# Nanobody recognition of a thioredoxin-like protein

The target was a thioredoxin-like fold domain-containing protein from unclassified Deltaproteobacteria.

Target sequence: MSIEIIILTAPGCTTCGQAKATVQKVVEQGRQEFPGLSYRTVDVAESPEIGTQYGVLSTPAIIINDTLAFRGVPKEKALIKKLESLCM

Starting nanobody, numbered sequentially along the chain: QVQLQESGGGLVQPGGSLRLSCAASGTDDFDGLLGWYRQAPGKERELVASITSSGRTRYAESVEGRFTISRDNVKNTLYLQMNSLKPEDTAMYYCRDFYTNSWGQGTQVTVSS

Predicted starting complex, target first:
């Protein structure tokens, strides 16, 4: 089971660092429970097709398993619950 | 404040059985993603078994078929039934509530003839 979290960012996004930090923490703490879990950051200004693909007009946004999971900075517990529901 | 307390460890001969319990206090919420972990001296803590909020279970390959995780949501207690124990199962066993990132203090299991 391989799961990728995509963090959509943009220049001038003041909360995108917080979103990345939250995702990073959950990925590191959950490596054994969510085997194959990884994440990457995509700047929508450099790759606008991904924003269009998922209907994302503001950042940060969190894509998990081809699904727009969060708009804005996710809460840590909510992110964990979402991963459980999608991946287990 | 969630507090987790493991019990049921001890010294057992190879082939024997033990049942570990993990009692939660300080919470209305012990119904999420839970797990048992173990750590032998000089090794990293490893996931042994997990149970999801919906009741789905997963086991480390080394224990599958021998260990069973279960949960009693009324008693807020997580269990690990350990059968056909081997010396390689010797470790400190920990209970974890993943939603709160809470750990118990651990209970020692020693399998030795």
């Amino acid at each position: 089971m391989s799961i990728e979290i995509i963090i959509l960012t943009a220049p001038g996004c003041t909360t995108c660092g917080q979103a990345k930090a939250t995702v990073q923490k959950v990925v590191e703490q959950g490596r054994q429970e969510f085997p194959g879990l990884s994440y990457r950051t995509v700047d929508v200004a450099e790759s606008p097709e991904i924003g269009t693909q998922y209907g994302v007009l503001s950042t940060p946004a969190i894509i998990i398993n081809d699904t727009l999971a969060f708009r804005g900075v996710p809460k840590e517990k909510a992110l964990i619950k979402k991963l459980e529901s999608l991946c287990m | 404040q969630v507090q987790l307390q493991e019990s049921g460890g001890g010294l057992v001969q190879p082939g024997g059985s033990l049942r570990l319990s993990c009692a939660a206090s300080g919470t209305d919420d012990f119904d999420g993603l839970l797990g048992w972990y173990r750590q032998a001296p000089g090794k990293e803590r490893e996931l042994v078994a997990s149970i999801t909020s919906s009741g789905r279970t997963r086991y480390a390959e080394s224990v599958e078929g021998r260990f069973t995780i279960s949960r009693d949501n009324v008693k807020n207690t997580l269990y690990l039934q350990m059968n056909s124990l081997k010396p390689e199962d010797t470790a400190m066993y920990y209970c974890r509530d993943f939603y709160t990132n809470s750990w118990g203090q651990g209970t020692q299991v020693t399998v030795s003839s």

All structures and effects on binding were computed, and none has been tested by experiment.

## 1. D29E and F98L

The first mutant combined D29E in the binder's CDR1 with F98L in CDR3. Asp29 had no stable contact, while Phe98 lay against target Gln29, Gly30, Glu33, Phe34 and Ile80. The mutant was a far better predicted binder and became the incumbent, the design on which further edits were made. Glu29 formed a salt bridge with target Lys77, and Leu98 packed only against target Glu33. Glutamate's longer reach or leucine's smaller bulk may have helped, but their effects were not separated.

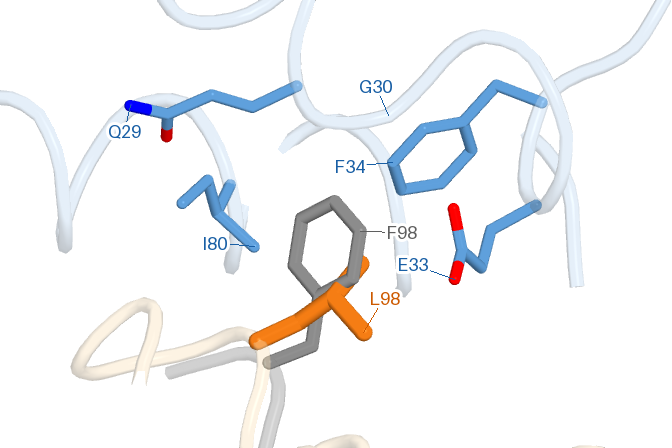
F98L, with the old side chain gray, the new one orange, and target Gln29, Gly30, Glu33, Phe34 and Ile80 blue. These views use one predicted model apiece and draw its polar contacts as dashes; only those that persist from model to model count as bonds in the text.

## 2. G32V

G32V replaced a CDR1 glycine that had no persistent target contact. The edit was predicted to impair binding severely. Val32 settled against target Lys77, Ile80 and Lys81, and its neighbors gained contacts, but binder Tyr99 lost its Lys81 packing and its hydrogen bond to target Glu84. Binder Leu98 also left target Glu33. Valine probably competed for the surface that Tyr99 occupied.

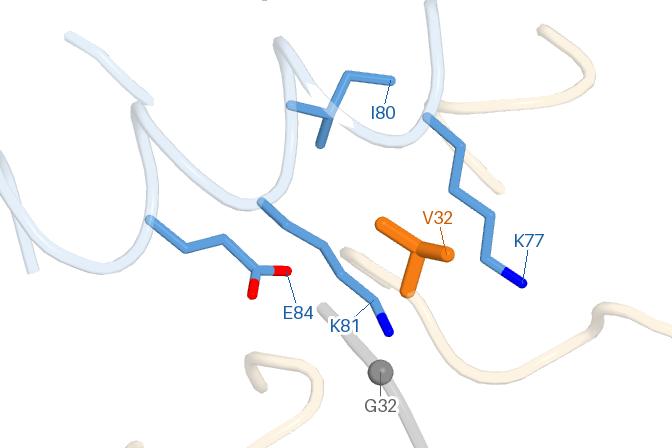
G32V beside target Lys77, Ile80, Lys81 and Glu84.

## 3. Y99E

Y99E changed the CDR3 tyrosine that lay along target Lys77, Ile80, Lys81 and Glu84 and hydrogen-bonded to Glu84. The result was a much poorer predicted binder. It could not be placed reliably on the target, so its contacts were unknown. A negative charge, despite the nearby lysines, was apparently no substitute for the ring.

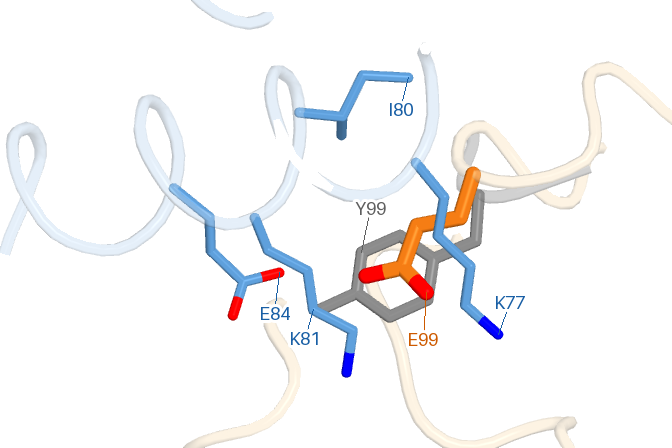
Y99E with target Lys77, Ile80, Lys81 and Glu84.

## 4. S50L

In CDR2, S50L replaced a serine that only grazed target Met88. This edit was predicted to improve binding and was carried forward. Leu50 packed against target Glu33, binder Leu33 reached target Glu84, and binder Arg58 added contacts with target Gln32 and Glu33. The larger nonpolar side chain plausibly filled space that serine had left open.

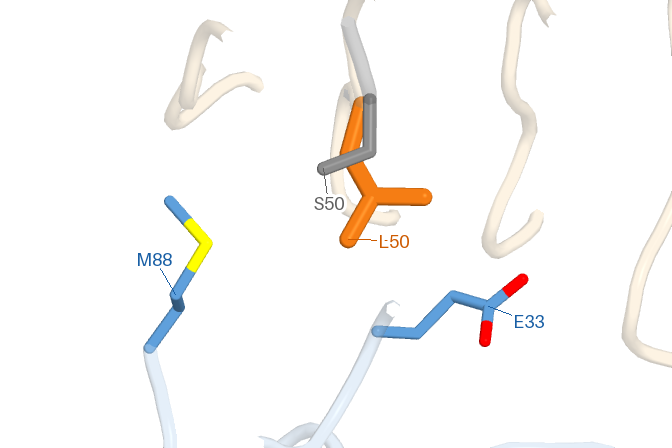
S50L near target Glu33 and Met88.

## 5. Y99H

Y99H put a smaller ring where the binder's tyrosine spanned the target helix from Lys77 to Glu84. The mutant was a poorer predicted binder than the incumbent. His99 kept the Glu84 hydrogen bond but packed only against Lys81, suggesting that the bond could not make up for reduced coverage of the helix.

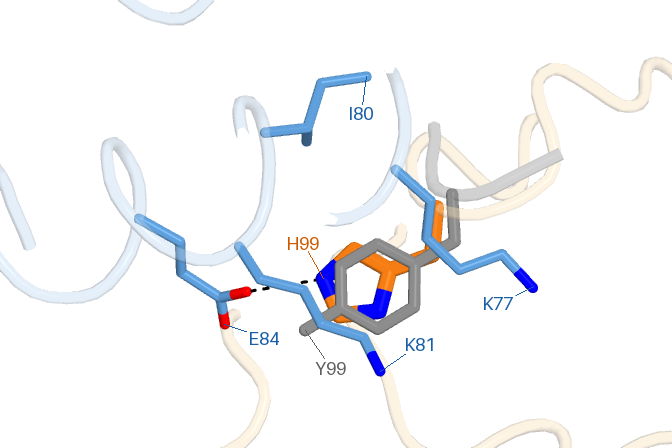
Y99H against target Lys77, Ile80, Lys81 and Glu84.

## 6. R96S and Y99K

R96S removed a CDR3 arginine that formed a salt bridge with target Glu33 and a hydrogen bond to the backbone of target Gln29, while Y99K replaced the tyrosine on the helix. Together they were predicted to impair binding greatly. No dependable binding geometry emerged, perhaps because two anchors had been disturbed at once.

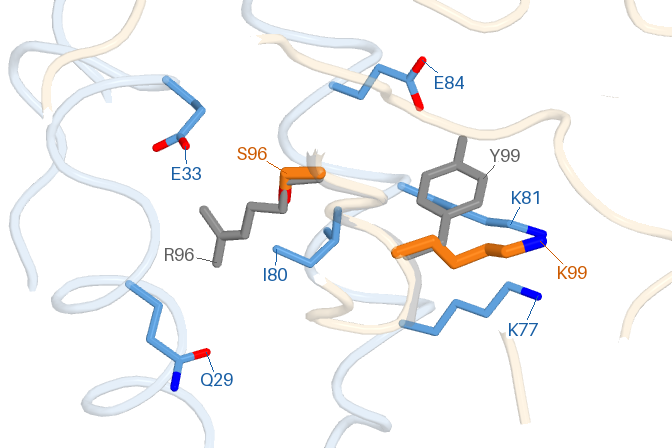
R96S and Y99K laid onto the incumbent's pose, with target Gln29, Glu33, Lys77, Ile80, Lys81 and Glu84.

## 7. R58F

R58F replaced a CDR2 arginine that hydrogen-bonded to the target backbone at Gln32 and Glu33 and rested against Glu33. Predicted binding was about the same, and the incumbent stayed. Phe58 leaned on target Met88 instead, so new nonpolar contact may have offset the lost bonds.

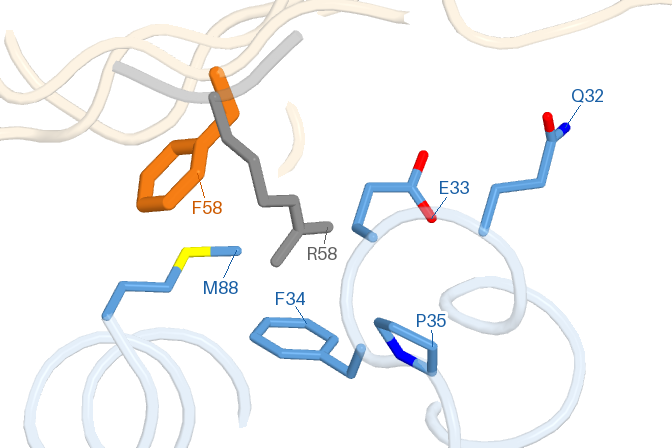
R58F among target Gln32, Glu33, Phe34, Pro35 and Met88.

## 8. Y99R

Y99R exchanged the tyrosine covering target Lys77, Ile80, Lys81 and Glu84 for arginine. This gave a far poorer predicted binder. Arg99 made a salt bridge with Glu84 but packed only against Lys81, and binder Arg58 lost its packing against target Glu33. The charge pair seemed worth less than the ring's broad contact.

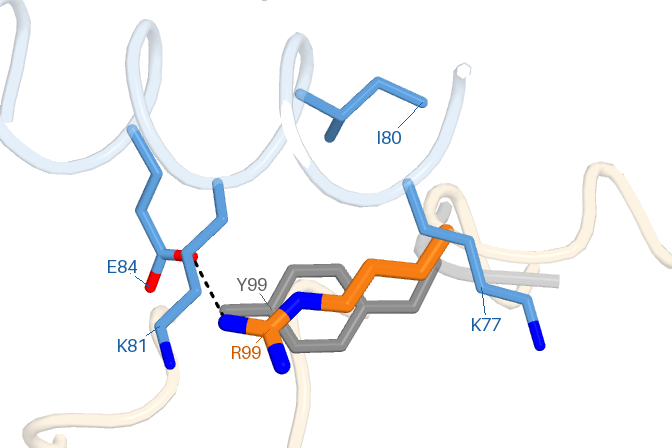
Y99R facing target Lys77, Ile80, Lys81 and Glu84.

## 9. R56M and Y99K

R56M altered a CDR2 arginine resting on target Met88, and Y99K replaced the tyrosine along the target helix. The pair was predicted to impair binding sharply. Met56 preserved the Met88 contact, whereas Lys99 reached only target Lys77, and binder Leu47 and Arg58 no longer packed against target Glu33. Lost helix coverage was the likelier cause, although this mutant alone could not establish it.

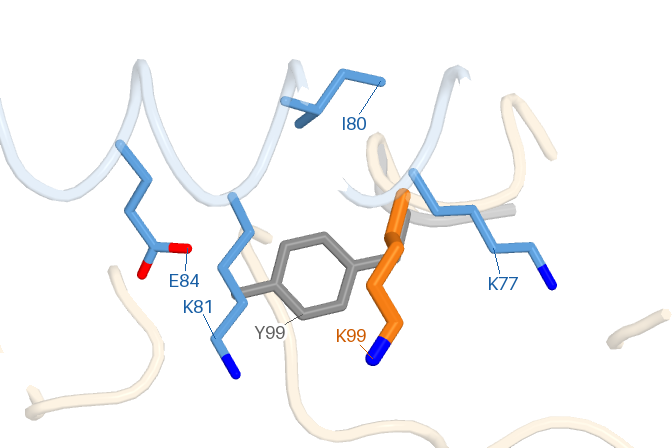
Y99K with target Lys77, Ile80, Lys81 and Glu84.

## 10. R56S and Y99K

R56S shortened the side chain lying on target Met88, while Y99K again removed the ring from the helix. This too was a much poorer predicted binder. Ser56 scarcely reached Met88, and Lys99 met only target Lys77. Similar outcomes with different residues at binder position 56 pointed toward the shared lysine edit.

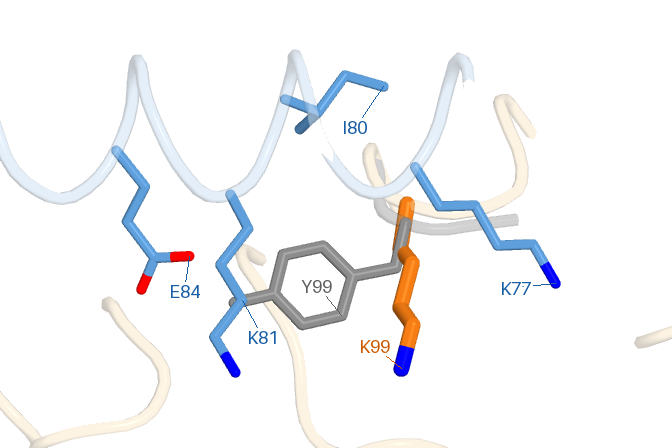
Y99K alongside target Lys77, Ile80, Lys81 and Glu84.

## 11. Y99S and N101D

Y99S replaced the helix-covering tyrosine, and N101D changed a CDR3 asparagine that hydrogen-bonded to target Gln29. The combination was predicted to impair binding severely. Asp101 kept that bond, but Ser99 touched only target Lys77, and binder Leu33 and Arg58 lost packing. Serine was probably too small to stand in for the ring. The salt bridge from binder Glu29 to Lys77, absent from the incumbent's model, reappeared without rescuing the mutant.

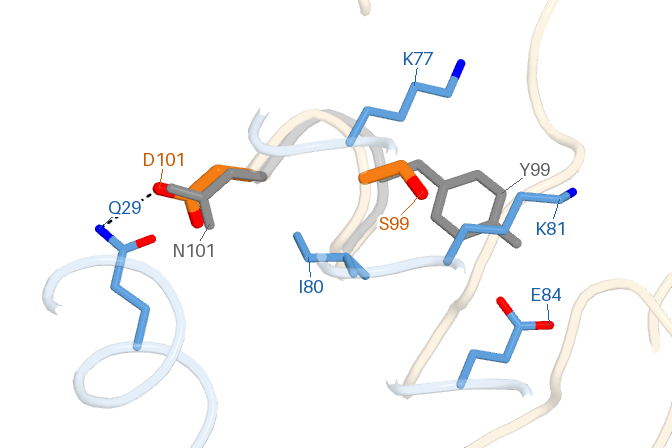
Y99S and N101D with target Gln29, Lys77, Ile80, Lys81 and Glu84.

## 12. R56M

R56M alone replaced the arginine lying against target Met88. It left predicted binding essentially unchanged and was not retained. Met56 only brushed Met88, and binder Glu29 paired with target Lys77. This tolerance implicated Y99K as the main liability in mutant 9.

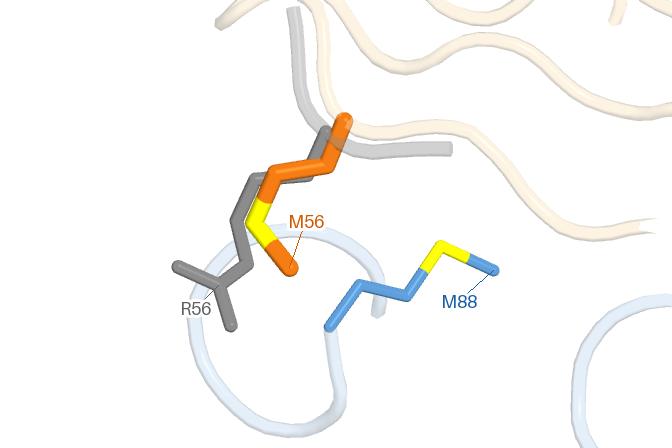
R56M beside target Met88.

## 13. R58A and Y99T

R58A removed the arginine contacting target Gln32 and Glu33, and Y99T put a short, branched residue in place of the tyrosine on the helix. The mutant was a far poorer predicted binder. Its placement was too uncertain to interpret, though the earlier edits at binder position 99 made the missing ring a reasonable suspect.

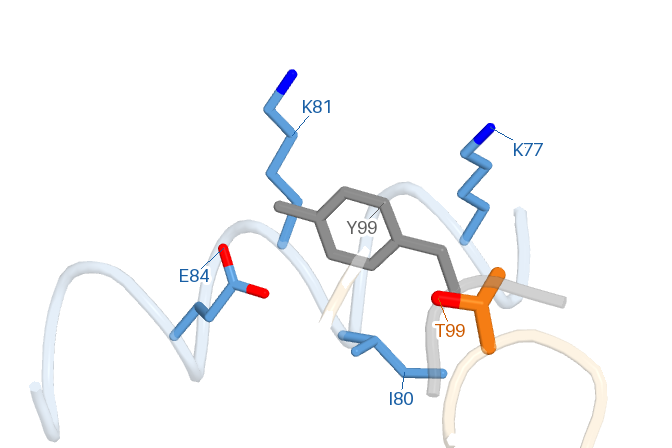
Y99T with target Lys77, Ile80, Lys81 and Glu84.

## 14. T57S

T57S trimmed a methyl group from a CDR2 threonine with no lasting target contact. Predicted binding hardly moved, and the incumbent was kept. Ser57 also stayed out of the interface, which probably explained the tolerance. Binder Glu29 again paired with target Lys77, without evident benefit.

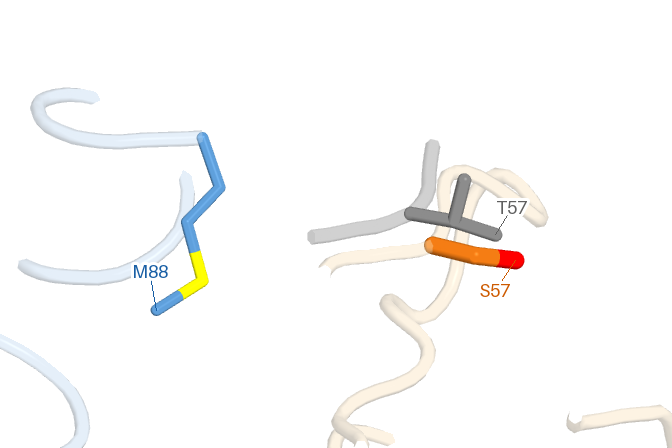
T57S shown with target Met88.

## 15. Y99F and N101D

Y99F removed the hydroxyl from the tyrosine bonded to target Glu84, while N101D gave a charge to the residue bonded to target Gln29. These edits were predicted to impair binding. Phe99 still covered target Lys77, Ile80 and Lys81 but lost Glu84, and Asp101 left Gln29 and sat near target Glu76. Lost bonds, repulsion between the acids, or both could have been responsible.

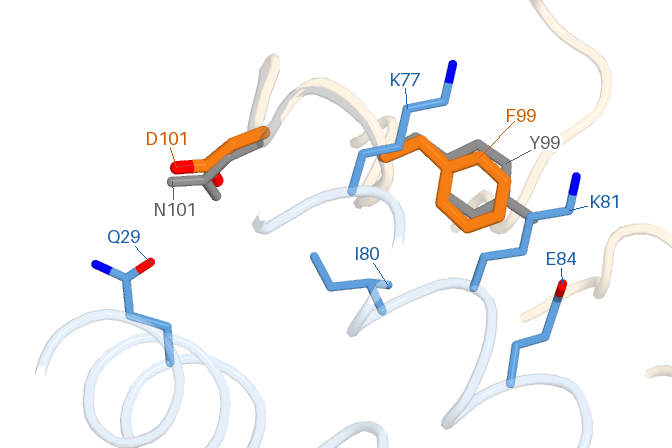
Y99F and N101D near target Gln29, Lys77, Ile80, Lys81 and Glu84.

## 16. R58K and R96Y

R58K changed the arginine bonded to the target backbone at Gln32 and Glu33, and R96Y changed the one engaging target Gln29 and Glu33. A poorer predicted binder resulted. Lys58 only skimmed target Glu33 and Met88, and Tyr96 found no stable partner. Losing the salt bridge to Glu33 was a plausible cost.

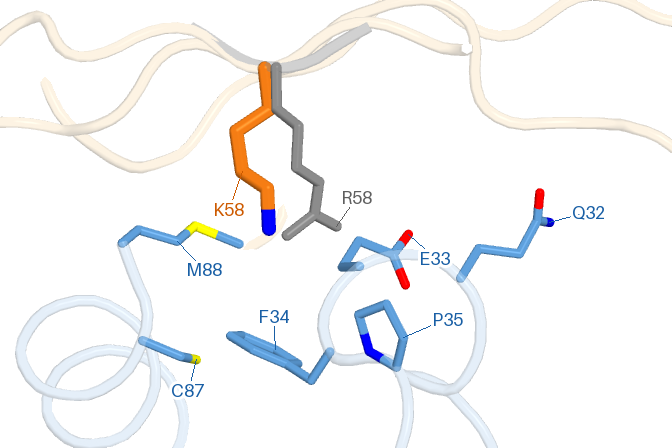
R58K with target Gln32, Glu33, Phe34, Pro35, Cys87 and Met88.

## 17. R58K

R58K was next made alone, at the arginine contacting target Gln32 and Glu33. The mutant was a comparable predicted binder, so the incumbent remained. Lys58 made only glancing contact with Glu33, while binder Glu29 paired with target Lys77. Arg58 therefore seemed replaceable, leaving R96Y the likely problem in mutant 16.

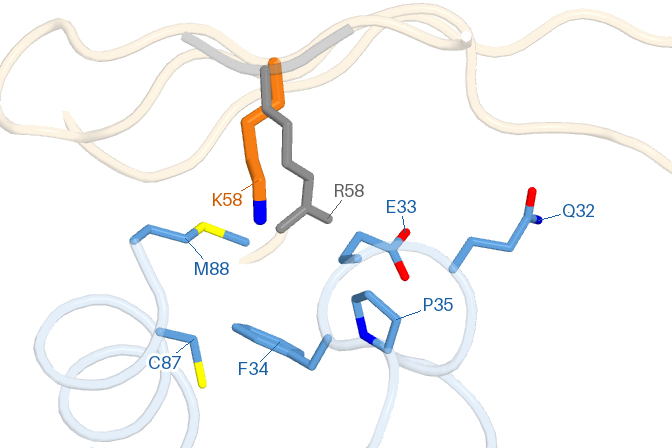
R58K near target Gln32, Glu33, Phe34, Pro35, Cys87 and Met88.

## 18. T52S

T52S removed a methyl group from a CDR2 threonine packed against target Glu84 and Met88. The edit was predicted to improve binding, and the mutant became the incumbent. Ser52 kept both contacts. Binder Glu29 regained target Lys77, while binder Arg58 lost its bond to target Gln32 and its packing against Glu33. These shifts did not readily explain the gain, since the same salt bridge had accompanied neutral edits.

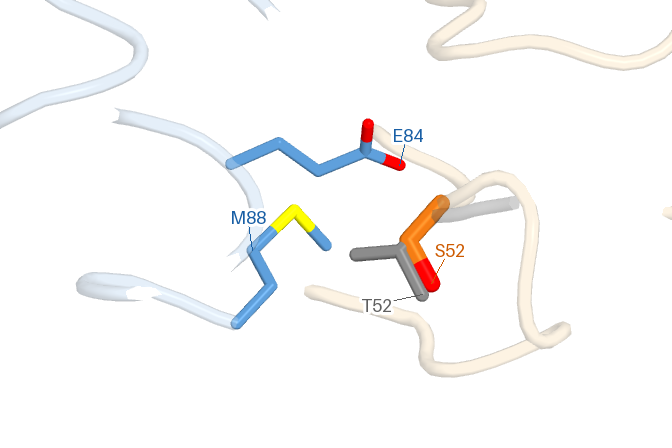
T52S beside target Glu84 and Met88.

## 19. I51T and R96F

I51T altered a CDR2 residue that grazed target Met88, and R96F replaced the arginine engaging target Gln29 and Glu33. The mutant was a poorer predicted binder. Thr51 still grazed Met88, but Phe96 had no consistent contact. Binder Glu29 and Asn101 lost their polar links, although Arg58 regained target Gln32. Losing Arg96 was the likelier cause, but the edits were not separated.

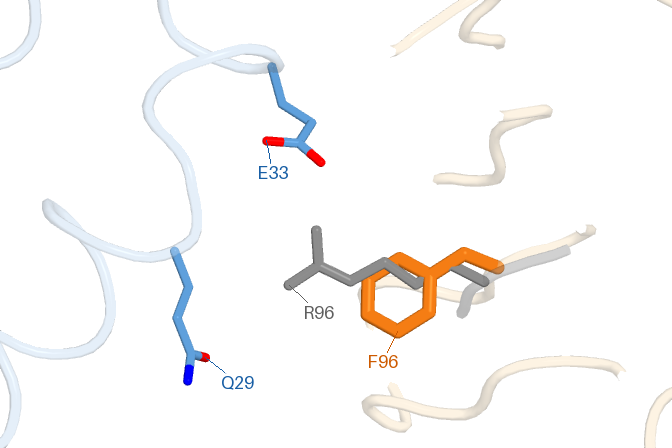
R96F with target Gln29 and Glu33.

## The final design and the target's preferences

The best design was mutant 18, carrying D29E, S50L, T52S and F98L. It was a far better predicted binder than the starting nanobody, with a confidently modeled interface.

Final sequence: QVQLQESGGGLVQPGGSLRLSCAASGTDEFDGLLGWYRQAPGKERELVALISSSGRTRYAESVEGRFTISRDNVKNTLYLQMNSLKPEDTAMYYCRDLYTNSWGQGTQVTVSS

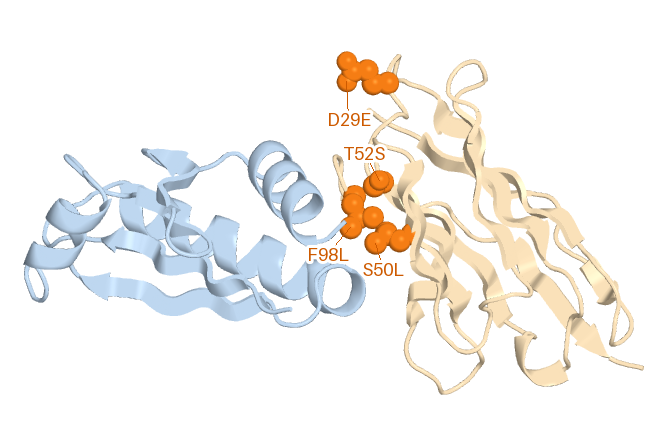
The final complex, with the target pale blue, the binder pale orange and the side chains changed from the start as orange spheres.

The predictions most clearly favored tyrosine at binder position 99, where one side chain could cover target Lys77, Ile80 and Lys81 and hydrogen-bond to Glu84. Every mutant lacking it fell behind, less steeply when an aromatic ring remained. They also favored arginine at position 96 opposite target Glu33, although that evidence came only from paired edits. Binder Tyr37, Arg45 and Leu47 held target Gln32 and Glu33, and binder Ser53 bonded to Glu84, but these were never varied.

Around this core, the predictions favored nonpolar leucine at binder position 50, small serine at 52, and Glu29 together with Leu98. Positions 56, 57 and 58 tolerated the single edits tried. The models argued against replacing binder Gly32 with a branched side chain, giving up the charge at 96, or trading the broad packing of Tyr99 for a small or charged residue, even one that formed a salt bridge.